The antibody Fv in this tutorial covers a mostly helical surface of a TetR/AcrR family transcriptional regulator from Bacillota, where hydrophobic and aromatic side chains lie among lysines and arginines.

Target sequence: MKYDTNKKMTKFAERTLKEFAKILFWTLKTKPLEKITINELCEKANYPRATFYNYFDDINDLLNYCWQRIASDMVVDNYDSLTPEKRPYILFERCYDYLNGYRDNIAKIMTHNTNDGRFAESLRKYIRQQIYTILVTCPPSKKYQLSYDQMSEHYANTIHMILDWSFIRKNQMDKEEAMEALRYLIGGIQ

Starting design: VH: EVKLVESGGGLVQPGGSLKLSCAASGITLRRDTMSWVRQTPEKRLEWVAYIEYDGSETYYPDTVKGRFTISRDNAKNSLYLQMSSLRSEDTAMYYCARQDESIFFFGSMSVWGAGTTVTVSS VL: DIQMTQSPSSLSASLGGKVTITCKASQDLIFGPAWYQHKPGKGPRLLIQYDFKLQPDIPSRFTGSGSGRDYSFSISNLEPEDIAIYYCLQGNGSFTFGGGTQLEIK

Computed backbone of the complex, before any changes:
């Protein structure tokens, strides 16, 4: 990935990245990710192709930047004061509340970008990577019977399934139902 | 409710300096792009400064570039406009405005203050 | 930069009537302009967000339309509180306001 979080962004670059990200999500409301071209994004952004390639190798790199932008909008105030046991639930509640404010946009995007497509695959991969990083940097006190790779996949699939039933499918879960599903599935099926 | 309150306007002579402040209440500004917009006596609206949510990037039109500096202090929930080398054409009502940042849509300036008057005259 | 040519600069209409204000961009816009109402002593008020999205608590008698370079804003069933200056704003890369339209009710 050409975009590197360890590389300091110039002040000039942040606006350019945000414009590409917004234009990608605008375009996703009308067509699947697989049909979006770099030329199209550059024309809409009014930037030459060389500008895109200064920051991204391809559209997947841009999409990963978009996930980072969305995650940064989900910051929980006083997160460090929460116990480790409460953090997943408070973080998910923040995620639900954030996405709930954009239901119409999400519905339009998912009309063209189904769960078996590259857009949904990119989201699942991003969630899995974030959870893996949390497990490595903040290990749980109890030892898992599965590897962190397996556990991060389990948690990512669980979160993705709950979000799917909350925002995409018919007969959608409300926040209380989604939170109960999370408690049940990550707290142990009993 | 979100409110923006501008202050620091007044009468200055050409070549003078003035610093405007904008205080926000009802939200934390650390996620929002902020701008200064002015209304001239001819009732034209002109954008004069833009600042990213973390202060990392600022932008100005050529008419004020090099003379105006926008800054923010997110800990104080405040936005500033330092104006120098003021000219008579800078006479205007100055507004601060907030633009919500979202990847899902292009947002315009949705919350505005009531403004503060700057008069540049000899 | 994209220039926005707003017309007319002023107009007068009767209560209950309808008015239309236009903005022409110097180049094609990806998304249509926002529309603002401005009254003395207050900050500008967003009526219609980019791409014709009516804001919460704004009556449906305010509408926006258009494409490409040519955009329109209409107010139907005019009321006395509609006396104001109206502006379009394009946000395609930069911020450019139209010159404004003073609406009066006769």
């Amino acid at each position: 990935m050409k975009y590197d979080t360890n590389k300091k962004m110039t002040k000039f670059a942040e606006r350019t990245l945000k414009e590409f990200a917004k234009i990608l999500f605008w375009t996703l409301k009308t067509k699947p990710l697989e049909k979006i071209t770099i030329n199209e994004l550059c024309e809409k952004a009014n930037y030459p192709r060389a500008t895109f390639y200064n920051y991204f190798d391809d559209i997947n790199d841009l999409l990963n930047y978009c996930w980072q932008r969305i995650a940064s909008d989900m910051v929980v105030d006083n997160y460090d004061s929460l116990t480790p046991e409460k953090r997943p639930y408070i973080l998910f509640e923040r995620c639900y509340d954030y996405l709930n404010g954009y239901r119409d946009n999400i519905a339009k995007i998912m009309t063209h970008n189904t769960n078996d497509g590259r857009f949904a695959e990119s989201l699942r991969k991003y969630i899995r990577q974030q959870i893996y990083t949390i497990l490595v940097t903040c290990p749980p006190s109890k030892k898992y019977q599965l590897s962190y790779d397996q556990m991060s996949e389990h948690y990512a699939n669980t979160i993705h399934m709950i979000l799917d039933w909350s925002f995409i499918r018919k007969n959608q879960m409300d926040k209380e139902e989604a939170m109960e599903a999370l408690r049940y599935l990550i707290g142990g099926i009993q | 409710e979100v409110k923006l309150v501008e202050s620091g306007g007044g009468l200055v002579q050409p070549g003078g300096s003035l610093k405007l402040s904008c205080a926000a209440s009802g939200i934390t500004l650390r996620r929002d792009t902020m701008s200064w917009v002015r209304q001239t006596p001819e009732k034209r609206l002109e954008w004069v400064a833009y600042i990213e949510y973390d202060g990392s990037e600022t932008y100005y039109p050529d008419t004020v570039k090099g003379r105006f500096t926008i800054s923010r202090d997110n800990a104080k929930n405040s936005l500033y406009l330092q104006m120098s080398s003021l000219r008579s054409e800078d006479t205007a009502m100055y507004y601060c405005a907030r633009q919500d940042e979202s990847i899902f849509f292009f947002g315009s300036m949705s919350v505005w203050g009531a403004g503060t008057t700057v008069t540049v005259s000899s | 930069d994209i220039q926005m040519t707003q017309s007319p600069s002023s107009l007068s209409a009767s209560l209950g009537g309808k008015v239309t204000i236009t903005c022409k961009a110097s180049q094609d816009l990806i998304f249509g302009p926002a529309w603002y109402q401005h009254k003395p002593g207050k900050g500008p008020r967003l009526l219609i967000q980019y791409d014709f999205k009516l804001q919460p608590d704004i009556p449906s008698r305010f509408t926006g339309s258009g494409s490409g370079r040519d955009y329109s804003f209409s107010i139907s069933n005019l009321e006395p509180e509609d006396i104001a200056i109206y502006y379009c704003l394009q946000g395609n890369g930069s911020f450019t306001f139209g010159g404004g339209t003073q609406l009066e009710i006769k």

Every structure and outcome here is a computed prediction, and none is a laboratory measurement. Each step mutates the parent, meaning the best design so far. Numbering runs sequentially along each chain. Antibody residues are marked heavy-chain or light-chain, and all others belong to the target.

## Step 1: Heavy-chain position 31

Problem: Heavy-chain Arg31, in CDR-H1, grazes target Ser72, Asp73 and Val75. Is predicted binding lower or higher after mutating it to Gln?

Solution: Lower, so the parent stays. The glutamine only brushes Arg94, and heavy-chain Phe104 loses its packing against Asn105. A positive charge near Asp73 may help even without close contact.

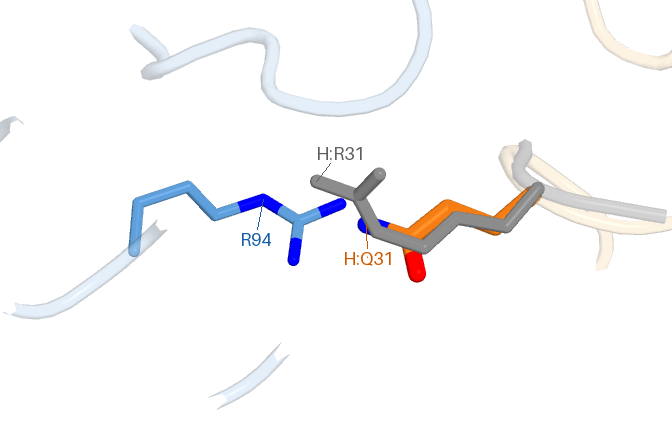
Heavy-chain Arg31 to Gln near target Arg94, with the old binder laid onto the new pose, the old side chain gray, the new one orange and target residues blue. Throughout, dashed lines are the polar contacts of just the one model drawn; the discussion ignores those that don't recur across predictions.

## Step 2: Heavy-chain 99 and 101, light-chain 93

Problem: In CDR-H3, heavy-chain Gln99 skims Lys22, and heavy-chain Glu101 forms salt bridges with Lys18 and Lys22. In CDR-L3, the backbone of light-chain Gly93 hydrogen-bonds to Arg15. Do heavy-chain Gln99 to Ile, heavy-chain Glu101 to Gln and light-chain Gly93 to Gln together strengthen, weaken or preserve predicted binding?

Solution: They weaken it, by this estimate, and are dropped. The isoleucine finds no steady partner, while heavy-chain Gln101 merely grazes Tyr102 and light-chain Gln93 grazes Asn46. Removing an acid from between lysines is a plausible cause, but the mutations cannot be judged separately.

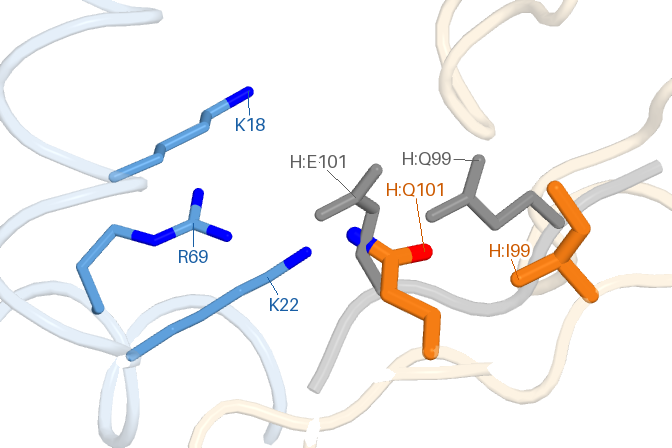
Heavy-chain Glu101 to Gln and Gln99 to Ile, with target Lys18, Lys22 and Arg69.

## Step 3: Heavy-chain position 31

Problem: Heavy-chain Arg31 still lies loosely against Ser72, Asp73 and Val75. Can you tell whether mutating it to Trp improves predicted affinity?

Solution: No, predicted affinity drops sharply, and the parent stays. The variant cannot be placed on the target with confidence. Like glutamine, tryptophan gives up the charge, and its rigid bulk may add to the cost.

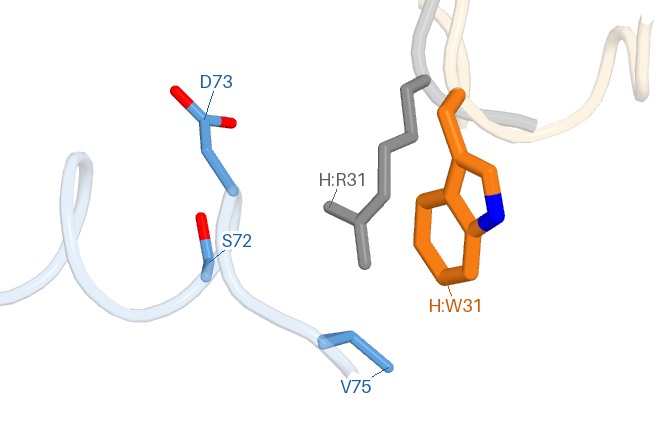
Heavy-chain Arg31 to Trp, laid onto the parent's pose, with target Ser72, Asp73 and Val75.

## Step 4: Heavy-chain position 101

Problem: Heavy-chain Glu101 packs against Lys18 and pairs with both Lys18 and Lys22. How is the Glu101 to Asp variant expected to bind compared with the parent?

Solution: It is predicted to bind more tightly and becomes the parent. Aspartate keeps those salt bridges and adds one to Arg69, along with a backbone hydrogen bond. Neighboring heavy-chain Asp100 gains a hydrogen bond to Tyr102, though a few contacts elsewhere lapse. The shorter acid probably fits this basic cluster better.

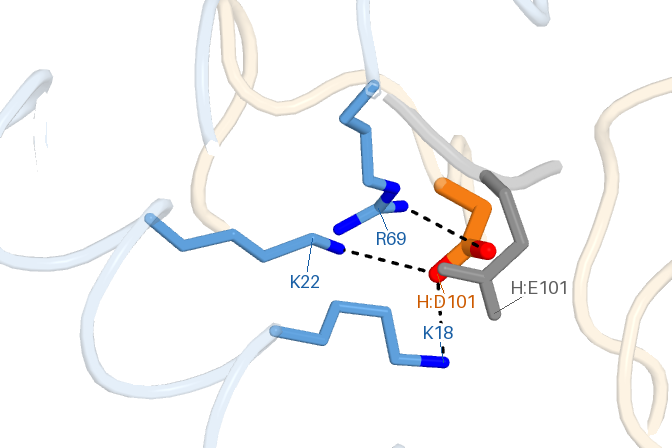
Heavy-chain Glu101 to Asp, with target Lys18, Lys22 and Arg69.

## Step 5: Heavy-chain 57 and 103, light-chain 93

Problem: Heavy-chain Glu57, in CDR-H2, rests on Lys11 near the like-charged Glu14. Heavy-chain Ile103 packs against Lys22, Phe25, Cys66, Arg69 and Ile70, and light-chain Gly93 bonds to Arg15 through its backbone. Is predicted binding lower or higher after heavy-chain Glu57 to Asp, heavy-chain Ile103 to Pro and light-chain Gly93 to Lys?

Solution: Higher, and all three carry forward. The aspartate packs against Lys11 and Glu14 and hydrogen-bonds to the Arg15 backbone. The proline retains Phe25, Arg69 and Ile70, while the lysine grazes Ala45 and Asn46. Proline may stiffen CDR-H3 usefully, but no single mutation can take the credit.

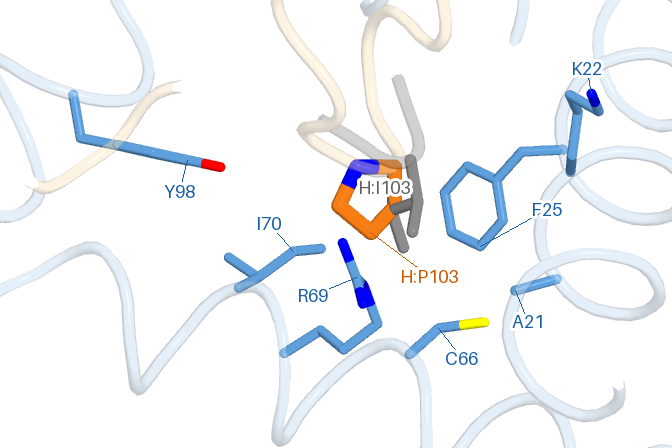
Heavy-chain Ile103 to Pro, with target residues including Phe25, Cys66, Arg69 and Ile70.

## Step 6: Heavy-chain 33 and 104, light-chain 94

Problem: Heavy-chain Thr33 brushes Lys18, and light-chain Ser94 hydrogen-bonds to Arg15. Heavy-chain Phe104 nestles among Phe25, Ile70, Tyr98, Leu99, Tyr102, Ile106 and Ile109, its backbone bonded to Asn105. What is your estimate for heavy-chain Thr33 to Asp, heavy-chain Phe104 to Met and light-chain Ser94 to Trp: stronger, weaker or preserved binding?

Solution: Weaker, by this estimate, so none is kept. The aspartate has no steady contact, methionine retains only Phe25, Ile70, Tyr98 and Tyr102, and tryptophan packs against Arg15. The pose shifts, and heavy-chain Tyr50 and Glu52 lose their bonds to Lys18. Those polar losses may contribute, though the responsible mutation is unclear.

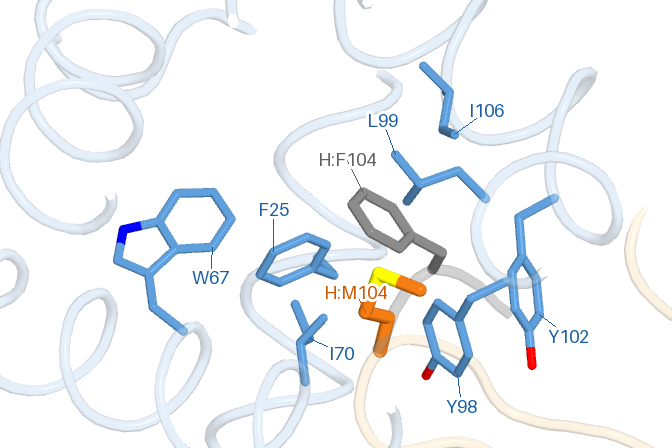
Heavy-chain Phe104 to Met, with target residues including Phe25, Ile70, Tyr98 and Tyr102.

## Step 7: Heavy-chain position 104

Problem: Heavy-chain Phe104 occupies the hydrophobic pocket running from Phe25 and Ile70 to Ile109. Does mutating it to Val improve predicted affinity?

Solution: Yes, predicted affinity improves, and this variant becomes the parent. Valine touches only Phe25, Cys66 and Ile70, but the pose shifts. Heavy-chain Phe105 gains Phe25, heavy-chain Pro103 gains Asp73, and heavy-chain Asp101 recovers a salt bridge to Lys22 lost in step 5. Although some hydrogen bonds go, a compact side chain seems to let the whole loop settle better.

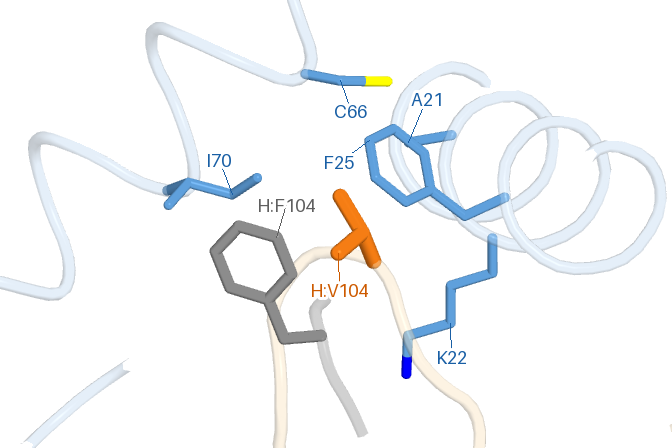
Heavy-chain Phe104 to Val, with the old binder laid onto the new pose, near target Phe25, Cys66 and Ile70.

## Step 8: Heavy-chain 33 and 107, light-chain 31

Problem: Heavy-chain Thr33 and Gly107 make no steady target contact, while light-chain Phe31, in CDR-L1, packs against Trp26. How is a variant with heavy-chain Thr33 to Ile, heavy-chain Gly107 to Glu and light-chain Phe31 to Tyr expected to bind?

Solution: It is predicted to bind much as the parent does and is not kept. Isoleucine stays out of contact, glutamate skims Tyr102 and Asn105, and tyrosine preserves the packing with Trp26. The mutations may each be mild, or their effects may cancel.

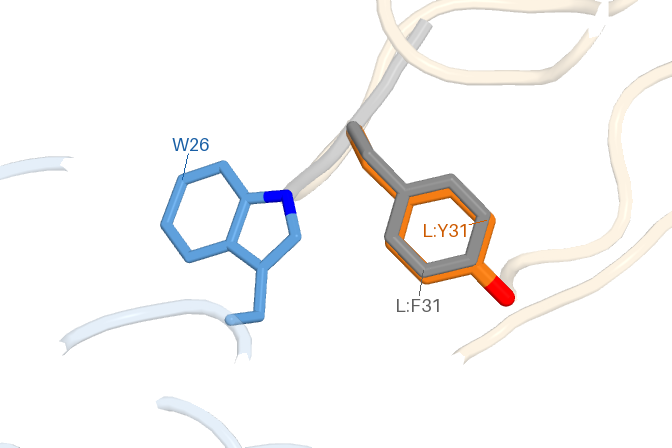
Light-chain Phe31 to Tyr, with target Trp26.

## Step 9: Heavy-chain 31 and 103, light-chain 93

Problem: Heavy-chain Arg31 now packs against Val75, and heavy-chain Pro103 against Arg69 and Asp73. Light-chain Lys93 grazes Glu19, Ala45 and Asn46. Is predicted binding lower or higher after mutating all three to Leu?

Solution: Much lower, so the parent stays. No reliable pose emerges. Positive charges and the proline's constraint disappear together, and any of these losses could be responsible.

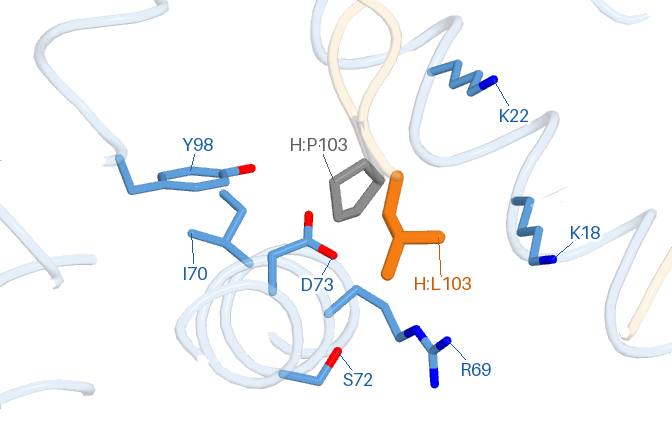
Heavy-chain Pro103 to Leu, with target residues including Arg69, Ile70 and Asp73.

## Step 10: Heavy-chain position 104

Problem: Heavy-chain Val104 sits against Phe25, Cys66 and Ile70. Would you estimate that Val104 to Glu strengthens, weakens or preserves binding?

Solution: It weakens binding greatly, by this estimate, and is dropped. The complex has no trustworthy predicted arrangement. Burying a carboxylate among nonpolar side chains probably costs too much, even with lysines nearby.

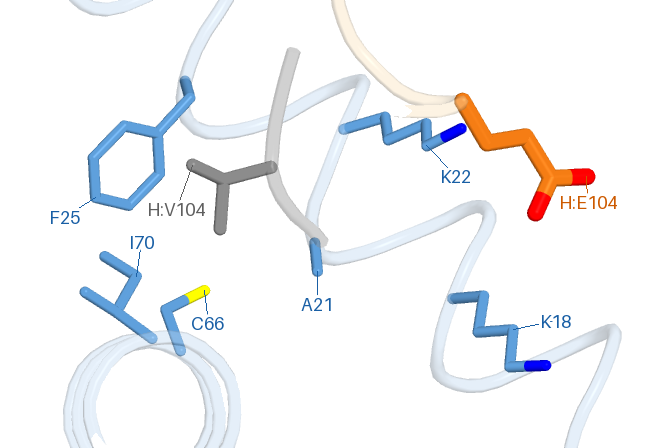
Heavy-chain Val104 to Glu, laid onto the parent's pose, near target Phe25, Cys66 and Ile70.

## Step 11: Light-chain position 51

Problem: Light-chain Asp51, in CDR-L2, packs against Trp26 and forms a salt bridge with Lys108. Does mutating it to Ile improve predicted affinity?

Solution: No, predicted affinity falls steeply, and the parent stays. Isoleucine holds no steady contact, even with Trp26. This position appears to depend on charge pairing, which a hydrophobic side chain cannot supply.

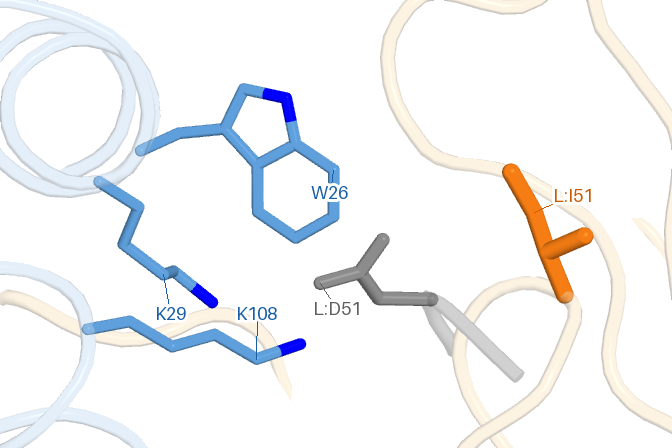
Light-chain Asp51 to Ile, with target Trp26, Lys29 and Lys108.

## Step 12: Heavy-chain position 108

Problem: Heavy-chain Ser108, in CDR-H3, has no steady target contact. How is the Ser108 to Gly variant expected to compare with the parent?

Solution: Its predicted binding is about the same, so the parent stays. Glycine also makes no steady contact, and although heavy-chain Asp57 gains a salt bridge to Arg15, the serine side chain seems dispensable.

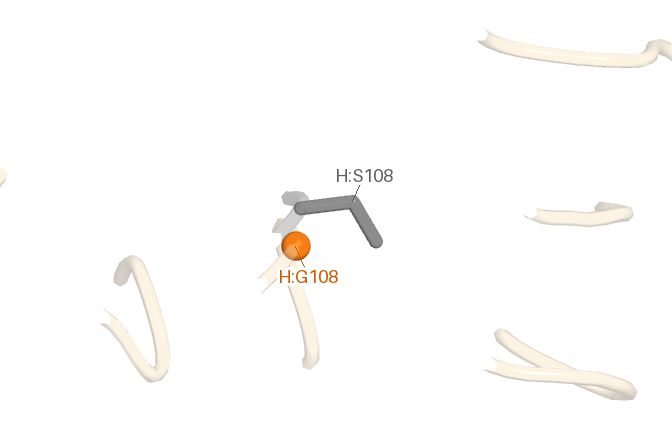
Heavy-chain Ser108 to Gly, with no target residue close enough to draw.

## Step 13: Heavy-chain position 104

Problem: Heavy-chain Val104 still contacts Phe25, Cys66 and Ile70. Is predicted binding lower or higher after Val104 to Leu?

Solution: Lower, and valine stays. Leucine reaches Phe25, Ile70, Tyr102 and Ile106 and bonds to Asn105 through its backbone, much as phenylalanine did. Meanwhile heavy-chain Phe105 loses Phe25, and heavy-chain Asp101 loses Lys22. A larger side chain apparently gains contacts at its neighbors' expense.

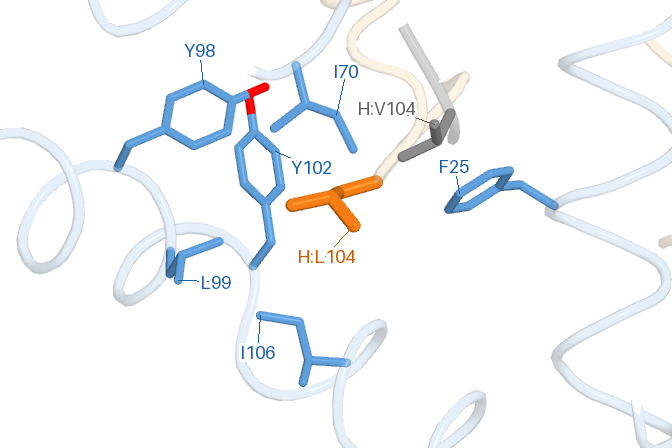
Heavy-chain Val104 to Leu, with the old binder laid onto the new pose, near target Phe25, Ile70, Tyr102 and Ile106.

## Step 14: Light-chain position 33

Problem: Light-chain Pro33, in CDR-L1, makes no steady contact with the target. By your estimate, does Pro33 to Ala strengthen, weaken or preserve binding?

Solution: It strengthens binding, by this estimate, and carries forward. Alanine has no steady contact either, but light-chain Ile30 gains Ile23 as heavy-chain Phe106 loses it. Light-chain Phe31 gains Lys22, and heavy-chain Asp57 pairs with Arg15. The effect is probably indirect, with a freer backbone letting CDR-L1 lie closer.

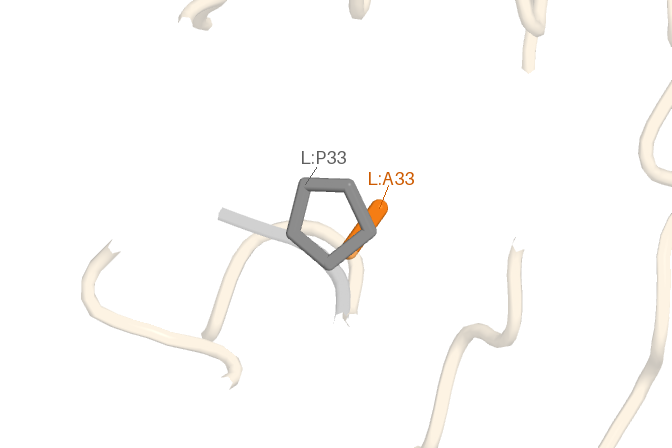
Light-chain Pro33 to Ala, with no target residue near enough to show.

## Step 15: Heavy-chain position 57

Problem: Heavy-chain Asp57 packs against Lys11 and forms salt bridges with Lys11 and Arg15. Does mutating it to Glu improve predicted affinity?

Solution: No, predicted affinity is roughly steady, and the parent stays. Glutamate keeps the Lys11 packing but loses the salt bridges and approaches Glu14. The contacts do not explain the tie, which suggests that either acid serves.

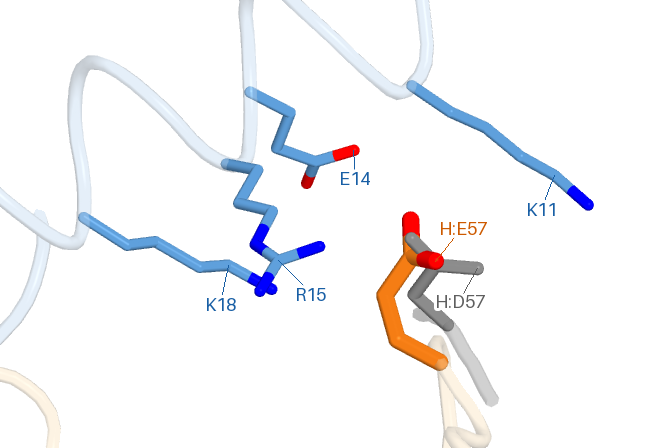
Heavy-chain Asp57 to Glu, with target Lys11, Glu14, Arg15 and Lys18.

## Step 16: Heavy-chain position 99

Problem: Heavy-chain Gln99 now has no steady target contact. How is the Gln99 to Asp variant expected to bind compared with the parent?

Solution: It is predicted to bind more weakly and is dropped. Aspartate also has no steady partner, so contacts offer no explanation. The glutamine may help support the shape of CDR-H3.

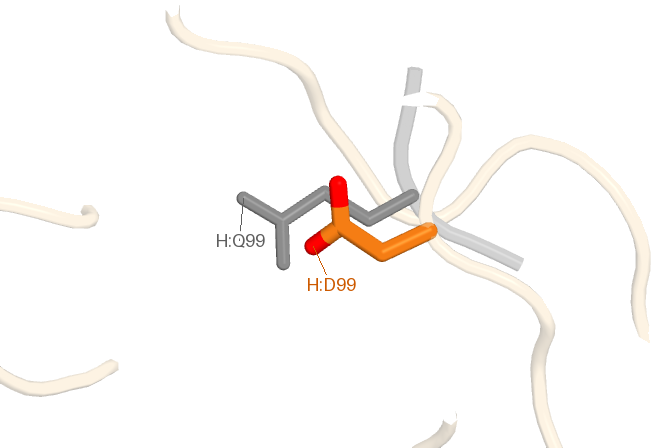
Heavy-chain Gln99 to Asp, with no target residue within drawing range.

## What the predictions favor

The best design comes from step 14. It carries heavy-chain Glu57 to Asp, Glu101 to Asp, Ile103 to Pro and Phe104 to Val, plus light-chain Pro33 to Ala and Gly93 to Lys. Its interface is modelled with confidence, and it is predicted to bind far better than the start.

Final design: VH: EVKLVESGGGLVQPGGSLKLSCAASGITLRRDTMSWVRQTPEKRLEWVAYIEYDGSDTYYPDTVKGRFTISRDNAKNSLYLQMSSLRSEDTAMYYCARQDDSPVFFGSMSVWGAGTTVTVSS VL: DIQMTQSPSSLSASLGGKVTITCKASQDLIFGAAWYQHKPGKGPRLLIQYDFKLQPDIPSRFTGSGSGRDYSFSISNLEPEDIAIYYCLQGNKSFTFGGGTQLEIK

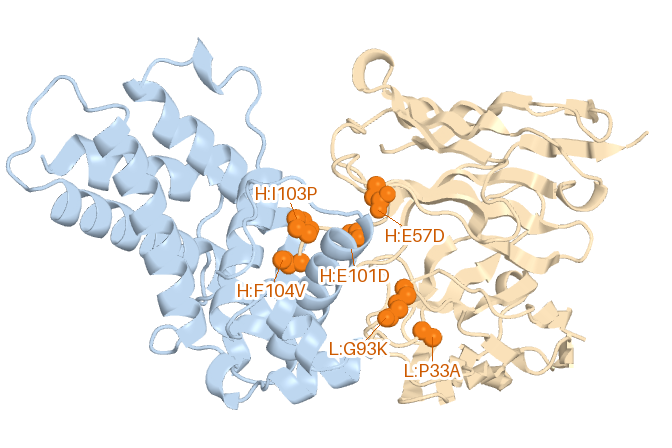
The whole final complex, with the target pale blue, the binder pale orange and side chains that differ from the start as orange spheres.

At the center, the predictions favor a compact hydrophobic residue at heavy-chain 104, against Phe25, Cys66 and Ile70. Beside it, heavy-chain Phe105 covers Phe25, Tyr102 and Ile109, and heavy-chain Pro103 rests on Arg69 and Asp73, although the proline's own contribution is not isolated. An aromatic residue at light-chain 31 meets Trp26, with alanine preferred over proline at light-chain 33.

Around this core, the predictions favor acids facing the target's basic residues: aspartate at heavy-chain 101 by Lys22, aspartate at light-chain 51 by Lys29 and Lys108, and either acid at heavy-chain 57 by Lys11. Heavy-chain Glu52 and Asp54 also pair with Lys18 and Arg69, respectively, though neither is tested.

The changes to avoid, by these predictions, are a larger or acidic side chain at heavy-chain 104, a hydrophobic replacement for light-chain Asp51, and the loss of heavy-chain Arg31 or Gln99, which seem to matter more than their sparse contacts suggest.